# Point mutations in a minibinder against an MSMEG_0570 family protein

The target is an MSMEG_0570 family nitrogen starvation response protein from Gammaproteobacteria.

Target sequence: MPEVRFRVRWPDHQQTLCYSPSSTIKDALRLNHPYGVSEFVQRCTAALEHASARVAQKYGMGCGQALAQITVIQSRARPFMDDPDARITVEHFED

Starting binder sequence: SEEEEEYMREELRFAKEMIVENFGISEEDAEEFYEEAVEFYRERAEQVEEGELSDLFNKAVKYMASLFERKLRQ

Predicted starting complex, target first:
């Protein structure tokens, strides 16, 4: 499956558009499900690392955008990591 | 190889652009961090086997990300 973008709603109501080079991230993230912050970061990190590894298998090197997306997600999540009631939701997948 | 170097540079540039789009980092700082990551890769690529270059690339992206994160905390 080709790349996919997904819209994430953060606990402060901001929405960001995130990227994966593989639609397999749809298997890791449920639409409209309120994830705890740590779980969301863990699921995204694992899925994006997996997606980059698939690119590396095909092209010899991974995907810079996938690895950068992990950093962006981690950085945006940081203010909320110590709030056990904070929730993050994927609102839309865009092919 | 020349094709390998071009792929590495292009992918690092895409990574830089994604971080810049999501955070308020100046273009000047972002370009500096990109160039540092390119040099990180190039200095080490001569010291590893070809099968290790993918892992080195991943480290270069993470190195660049760390420079951005350090700047964002200031």
């Amino acid at each position: 499956m080709p790349e996919v973008r997904f819209r994430v709603r953060w606990p402060d109501h901001q929405q960001t558009l995130c990227y994966s080079p593989s639609s397999t991230i749809k298997d890791a993230l449920r639409l409209n499900h309120p994830y705890g912050v740590s779980e969301f970061v863990q699921r995204c990190t694992a899925a994006l690392e997996h997606a980059s590894a698939r690119v590396a298998q095909k092209y010899g090197m991974g995907c810079g955008q996938a690895l950068a997306q992990i950093t962006v997600i981690q950085s945006r999540a940081r203010p909320f990591m110590d709030d056990p009631d904070a929730r993050i939701t994927v609102e839309h997948f865009e092919d | 190889s020349e094709e390998e170097e071009e792929y590495m540079r292009e992918e690092l540039r895409f990574a830089k652009e994604m971080i810049v789009e999501n955070f308020g980092i100046s273009e000047e700082d972002a370009e500096e961090f990109y160039e540092e990551a390119v040099e990180f890769y190039r200095e080490r690529a001569e010291q590893v086997e070809e099968g290790e270059l993918s892992d080195l690339f991943n480290k270069a992206v993470k190195y660049m990300a760390s420079l951005f994160e350090r700047k964002l905390r200031q």

All structures and effects on binding are computed rather than measured, with each outcome reflecting how a structure prediction model rates the interface.

## I19Y

I19Y leaves predicted affinity about where it is in the starting design. In the binder's first helix, I19 rests against target A68, and the larger tyrosine extends to T71 and V72 on the same target helix. Binder M18 also gains contact with target V72. The wider coverage brings no clear benefit here, and the starting design remains the current lead.

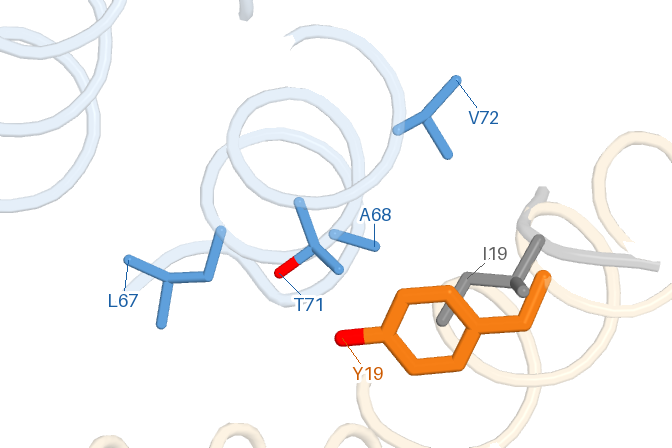
Binder I19Y, with the old side chain in gray, the new one in orange, and target L67, A68, T71 and V72 in blue. In every panel, a dashed line is a polar contact in that particular model; a bond that most other predictions lack is treated as absent in the text.

## A15S

A15S is predicted to impair binding severely. Binder A15, in helix 1, lies against target G64, where the absence of a side chain allows a close approach. Serine forms a hydrogen bond to the backbone of that glycine, but the bond probably fails to repay the cost of burying a hydroxyl in so tight a space. Alanine is retained.

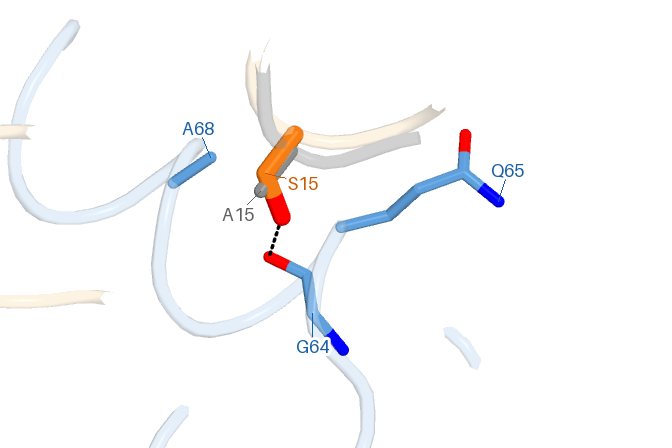
Binder A15S beside target G64, Q65 and A68.

## A65G

Predicted affinity rises with A65G, and this mutant becomes the current lead. In binder helix 3, the A65 methyl group meets target T71, whereas glycine only grazes it. Glycine usually destabilizes a helix, and the diminished contact does not itself explain the gain. Removing the methyl may let the binder settle more comfortably against the target helix.

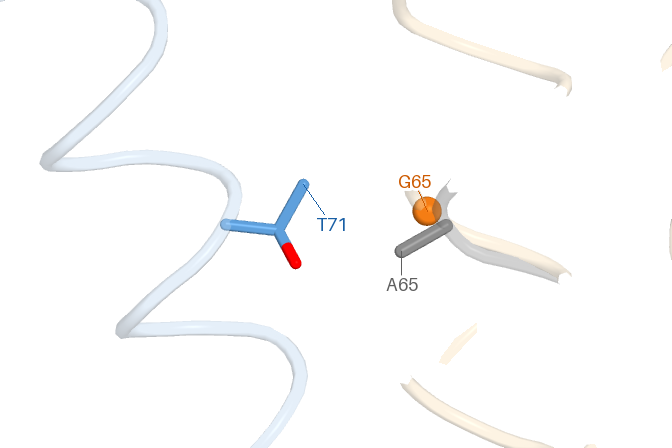
Binder A65G opposite target T71.

## F23Q

F23Q is expected to reduce affinity and is not carried forward. In the current lead, the F23 ring of binder helix 1 covers target V72, S75 and R76, while glutamine keeps only a marginal contact with S75. Binder N22 also loses its backbone hydrogen bond to target R76. A salt bridge appears between binder E69 and target R78, but it apparently cannot make up for the lost aromatic packing.

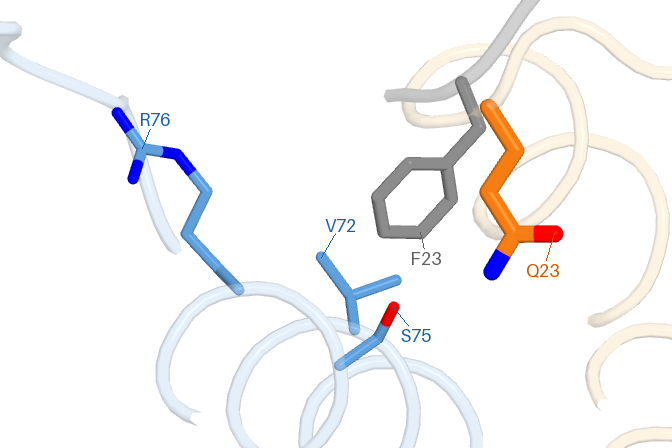
Binder F23Q with target V72, S75 and R76.

## I19Y on the A65G background

With A65G present, I19Y is predicted to improve binding, making A65G+I19Y the current lead. Tyrosine again reaches beyond target A68 to T71 and V72. Binder V61 gains contact with target A68, and binder E69 pairs with target R78, which no longer has the like charge of binder R73 nearby. Target R76 loses its interactions with binder N22 and F23.

The same mutation is neutral in the starting design, so its value depends on binder position 65. Both the tyrosine and the original alanine contact target T71, which suggests that glycine makes room for the ring to sit favorably.

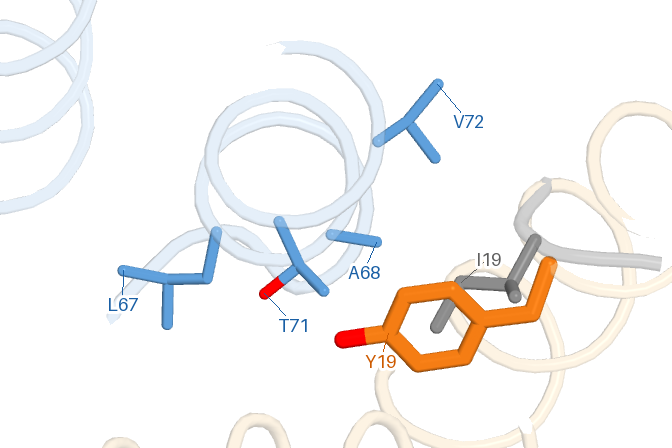
Binder I19Y in the A65G background, near target L67, A68, T71 and V72.

## M18L

By the score, M18L is on a par with the current lead. Binder M18, in helix 1, spans target Q65, A68 and Q69 and reaches the target's own Y19, on a strand. Leucine exchanges the strand contact for target V72, while binder Y19 gains a hydrogen bond to target T71. Either hydrophobic side chain seems adequate, and methionine stays.

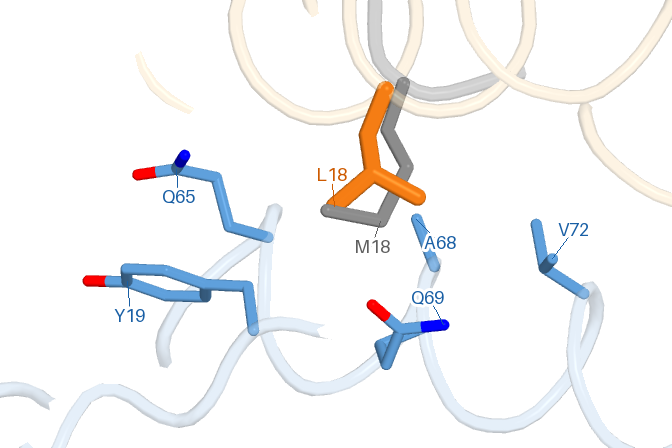
Binder M18L among target Y19, Q65, A68, Q69 and V72.

## E11Q

No appreciable change in binding is predicted for E11Q. Glutamate and glutamine at this site in binder helix 1 both form a hydrogen bond to the backbone of target G64, so the interaction appears not to need a negative charge. The current lead keeps E11.

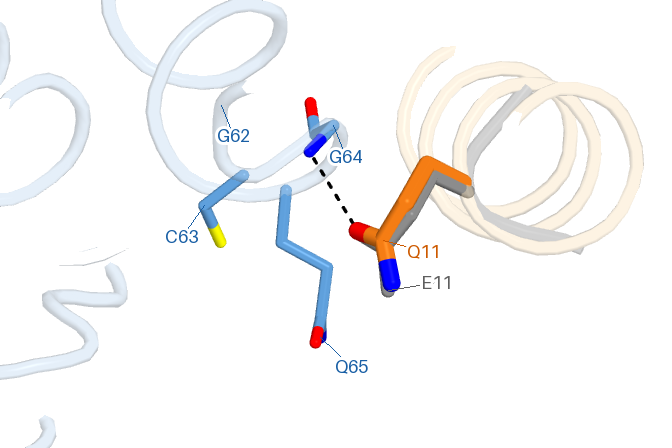
Binder E11Q alongside target G62, C63, G64 and Q65.

## F57N

Predicted affinity falls sharply with F57N, which is discarded. From binder helix 3, F57 lies across target M61, G62, G64 and L67, where a loop runs into a helix. The short, polar asparagine makes no lasting contact with the target.

Binder Y7 also loses its contact with target Y59 and its hydrogen bond to the target M61 backbone, and binder M8 separates from that methionine. New hydrogen bonds from binder E11 to target Q65, and contact between binder M18 and target V72, do not compensate. The phenyl ring probably anchors this glycine-rich stretch of the target.

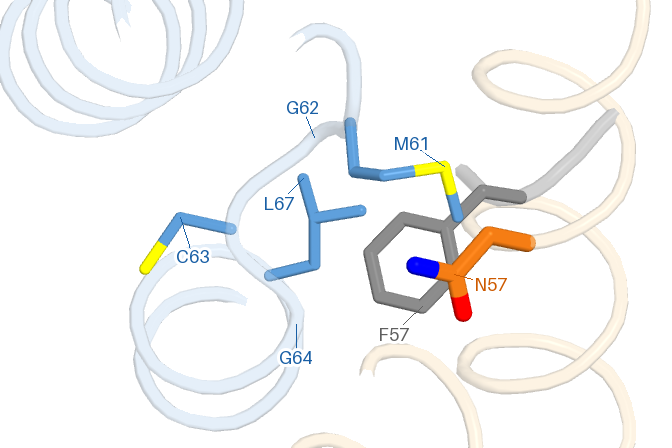
Binder F57N facing target M61, G62, C63, G64 and L67.

## Y7R

Y7R is expected to have little effect on affinity. In binder helix 1, Y7 leans on target Y59 and M61 and forms hydrogen bonds to the backbone of target M61 and G62. Arginine only brushes Y59 and M61 of the target. The contacts do not explain why this loss is tolerated, and the current lead is unchanged.

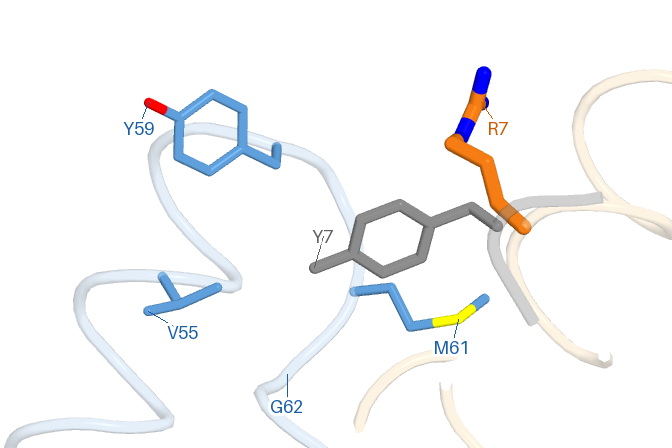
Binder Y7R near target V55, Y59, M61 and G62.

## E69Q

Predicted binding holds steady with E69Q. The mutation removes the salt bridge from binder helix 3 to target R78, leaving a glutamine that skims target T71, S75 and R78. Ion pairs accessible to water often contribute little net energy, which may be the case here. Glutamate remains in the current lead.

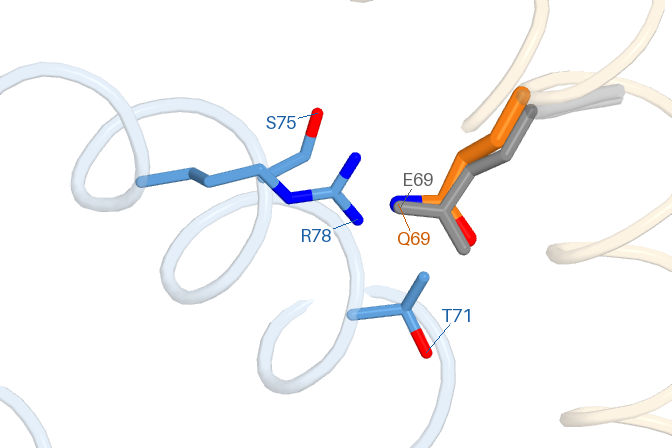
Binder E69Q with target T71, S75 and R78.

## F14Y

The F14Y mutant is neither superior nor inferior by the score and is not adopted. Both rings lie against target Q65 from binder helix 1, and the added hydroxyl finds no hydrogen-bonding partner on the target.

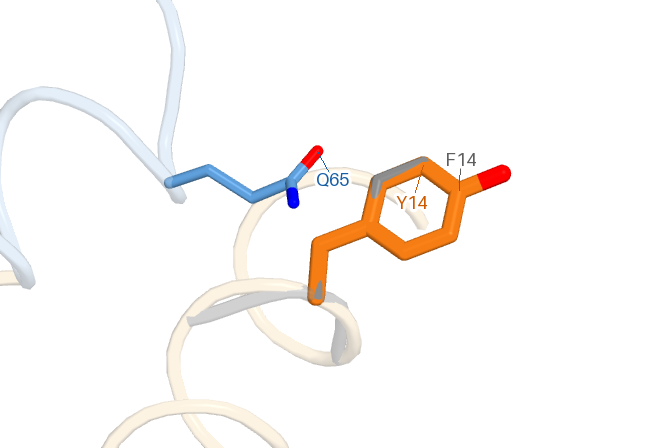
Binder F14Y next to target Q65.

## F14D

F14D leaves predicted affinity essentially unchanged. Although small and charged, aspartate still contacts target Q65, as phenylalanine does. Elsewhere, binder R73 comes near the like-charged target R78 without evident cost. A polar glutamine partner apparently does not call for an aromatic ring, though F14 is carried forward.

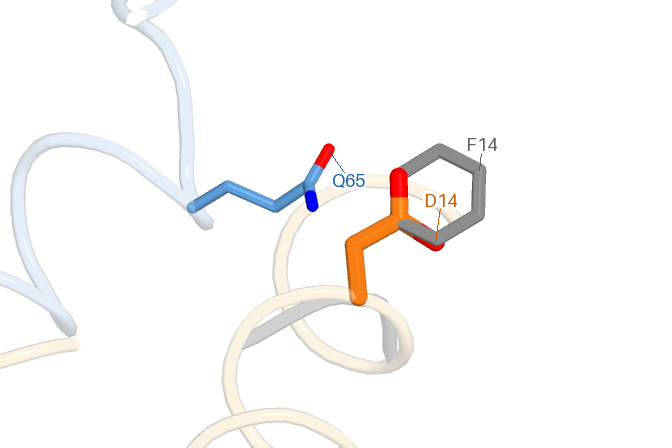
Binder F14D next to target Q65.

## E4P

E4P is predicted to be neutral for binding. Binder E4 sits against target M61, whereas proline hardly reaches it, and binder Y7 loses its hydrogen bonds to the backbone of target M61 and G62. Proline is probably tolerated because it falls near the start of helix 1. As with Y7R, those hydrogen bonds appear dispensable. The current lead keeps E4.

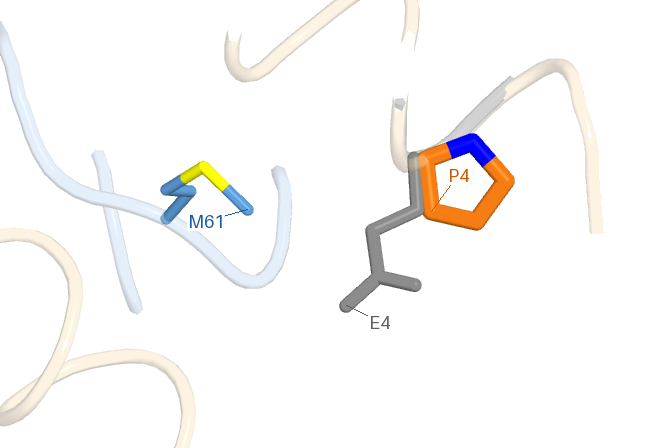
Binder E4P beside target M61.

## F57R

F57R is expected to reduce affinity greatly and is rejected. Where phenylalanine covers target M61, G62, G64 and L67, arginine makes only glancing contact with G62. Binder Y7 and M8 lose the same interactions as in F57N, while binder E11 gains contact with target G62. Length alone seems insufficient, as a flexible, charged side chain is a poor match for this uncharged patch.

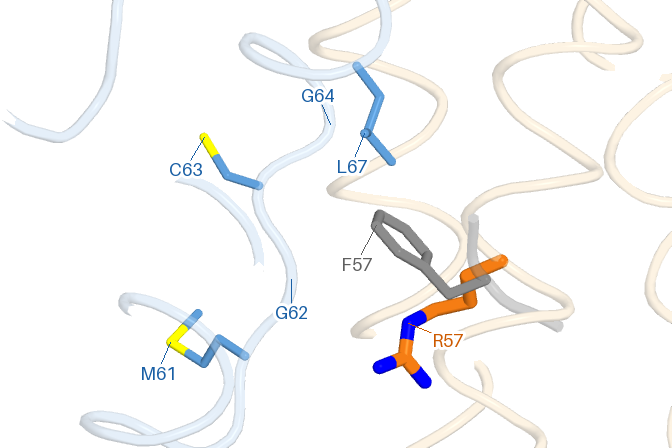
Binder F57R facing target M61, G62, C63, G64 and L67.

## F57H

By the score, F57H is far inferior to the current lead, which keeps phenylalanine. Histidine preserves contact with target M61 but gives up G62, G64 and L67, and binder Y7 parts from target Y59. Although flat and aromatic, imidazole is probably too small and polar to replace the phenyl ring.

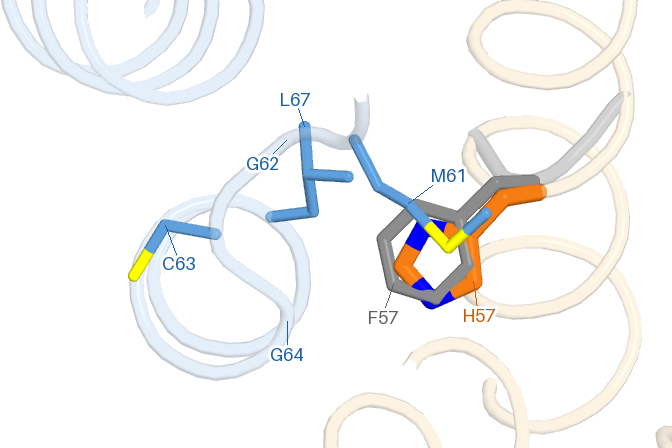
Binder F57H with target M61, G62, C63, G64 and L67.

## K59A

Predicted affinity scarcely moves with K59A, and the mutation is not kept. Neither lysine nor alanine at this position in binder helix 3 engages the target consistently, in keeping with a site outside the interface.

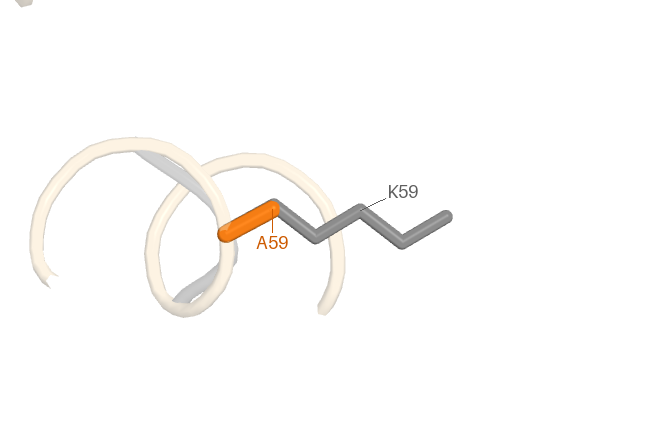
Binder K59A, with no target residue close enough to be drawn.

## F57Y

F57Y is predicted to impair binding, though less severely than F57N, F57R or F57H. Tyrosine maintains contact with target M61, G62 and L67, but replaces the packing against target G64 with a hydrogen bond to its backbone. Binder Y7 loses its hydrogen bonds to the target loop, and binder V61 loses contact with target A68.

The retained ring probably limits the damage, while the hydroxyl may be costly to fit and bury. As with A15S, a new hydrogen bond to target G64 accompanies a poorer outcome. F57 stays.

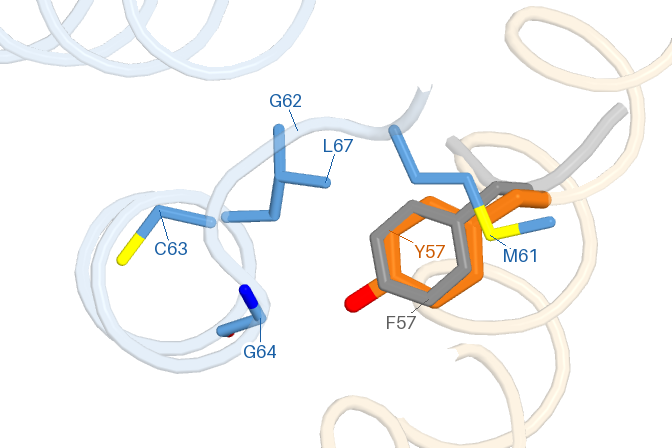
Binder F57Y beside target M61, G62, C63, G64 and L67.

## Y19F

Binder Y19F is expected to preserve affinity. Phenylalanine covers target A68, T71 and V72 as tyrosine does, although binder V61 no longer meets target A68. The earlier gain from I19Y therefore probably comes from the ring, with little help from the hydroxyl. The current lead retains tyrosine.

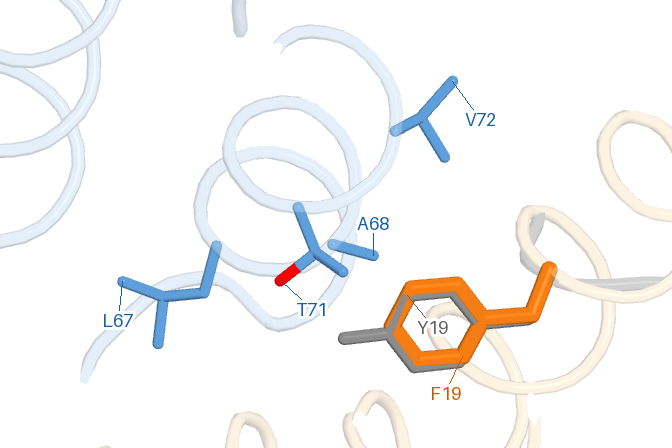
Binder Y19F near target L67, A68, T71 and V72.

## E21Q

E21Q makes no clear difference to predicted binding and is not adopted. This position in binder helix 1 has no persistent target contact with either side chain. Binder R73 approaches target R78, as in F14D, again without apparent penalty.

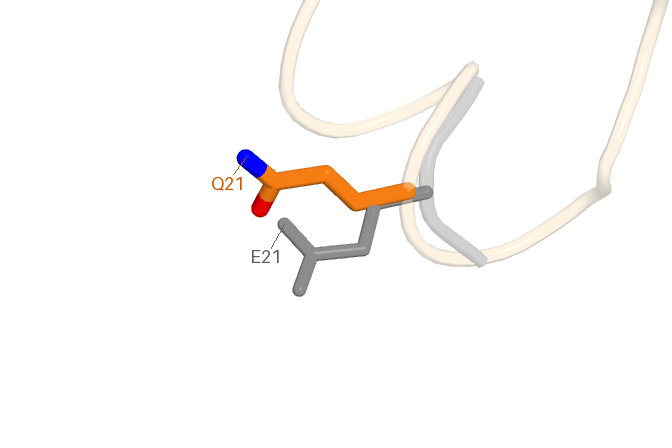
Binder E21Q, with no target residue near enough to show.

## A65G+I19Y

The best design overall is A65G+I19Y. It is far superior to the starting design by the score, and its interface is predicted with confidence.

Final binder sequence: SEEEEEYMREELRFAKEMYVENFGISEEDAEEFYEEAVEFYRERAEQVEEGELSDLFNKAVKYMGSLFERKLRQ

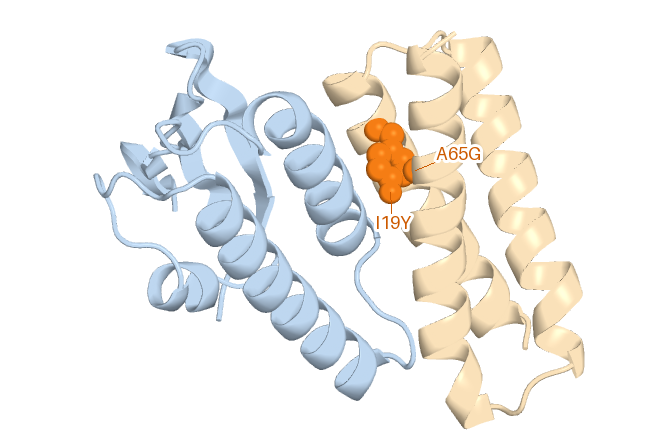
The final complex, with the target in pale blue, the binder in pale orange, and the A65G+I19Y mutations as orange spheres.

## What the predictions favor against this target

The predictions favor close, nonpolar packing on the target stretch from M61 to L67. Binder position 57 does best with phenylalanine, and position 15 with alanine against target G64. Asparagine, arginine or histidine at 57 and serine at 15 carry large predicted penalties, and even tyrosine at 57 is unfavorable. Adding a hydroxyl at either site is best avoided, despite the hydrogen bond it offers.

Along the target helix from A68 to S75, the predictions favor aromatic coverage: phenylalanine over glutamine at binder position 23, and tyrosine or phenylalanine at 19 together with glycine at 65. The benefit of tyrosine at 19 appears only once that glycine is present.

Other binder positions are more permissive. Position 18 accepts methionine or leucine, and position 11 keeps its hydrogen bond as glutamate or glutamine. The single mutations tried at contacting positions 4, 7, 14 and 69, and at noncontacting positions 21 and 59, change predicted affinity little. Overall, modelled binding appears to depend more on well-fitted rings and small neighboring side chains than on added hydrogen bonds or charge pairs.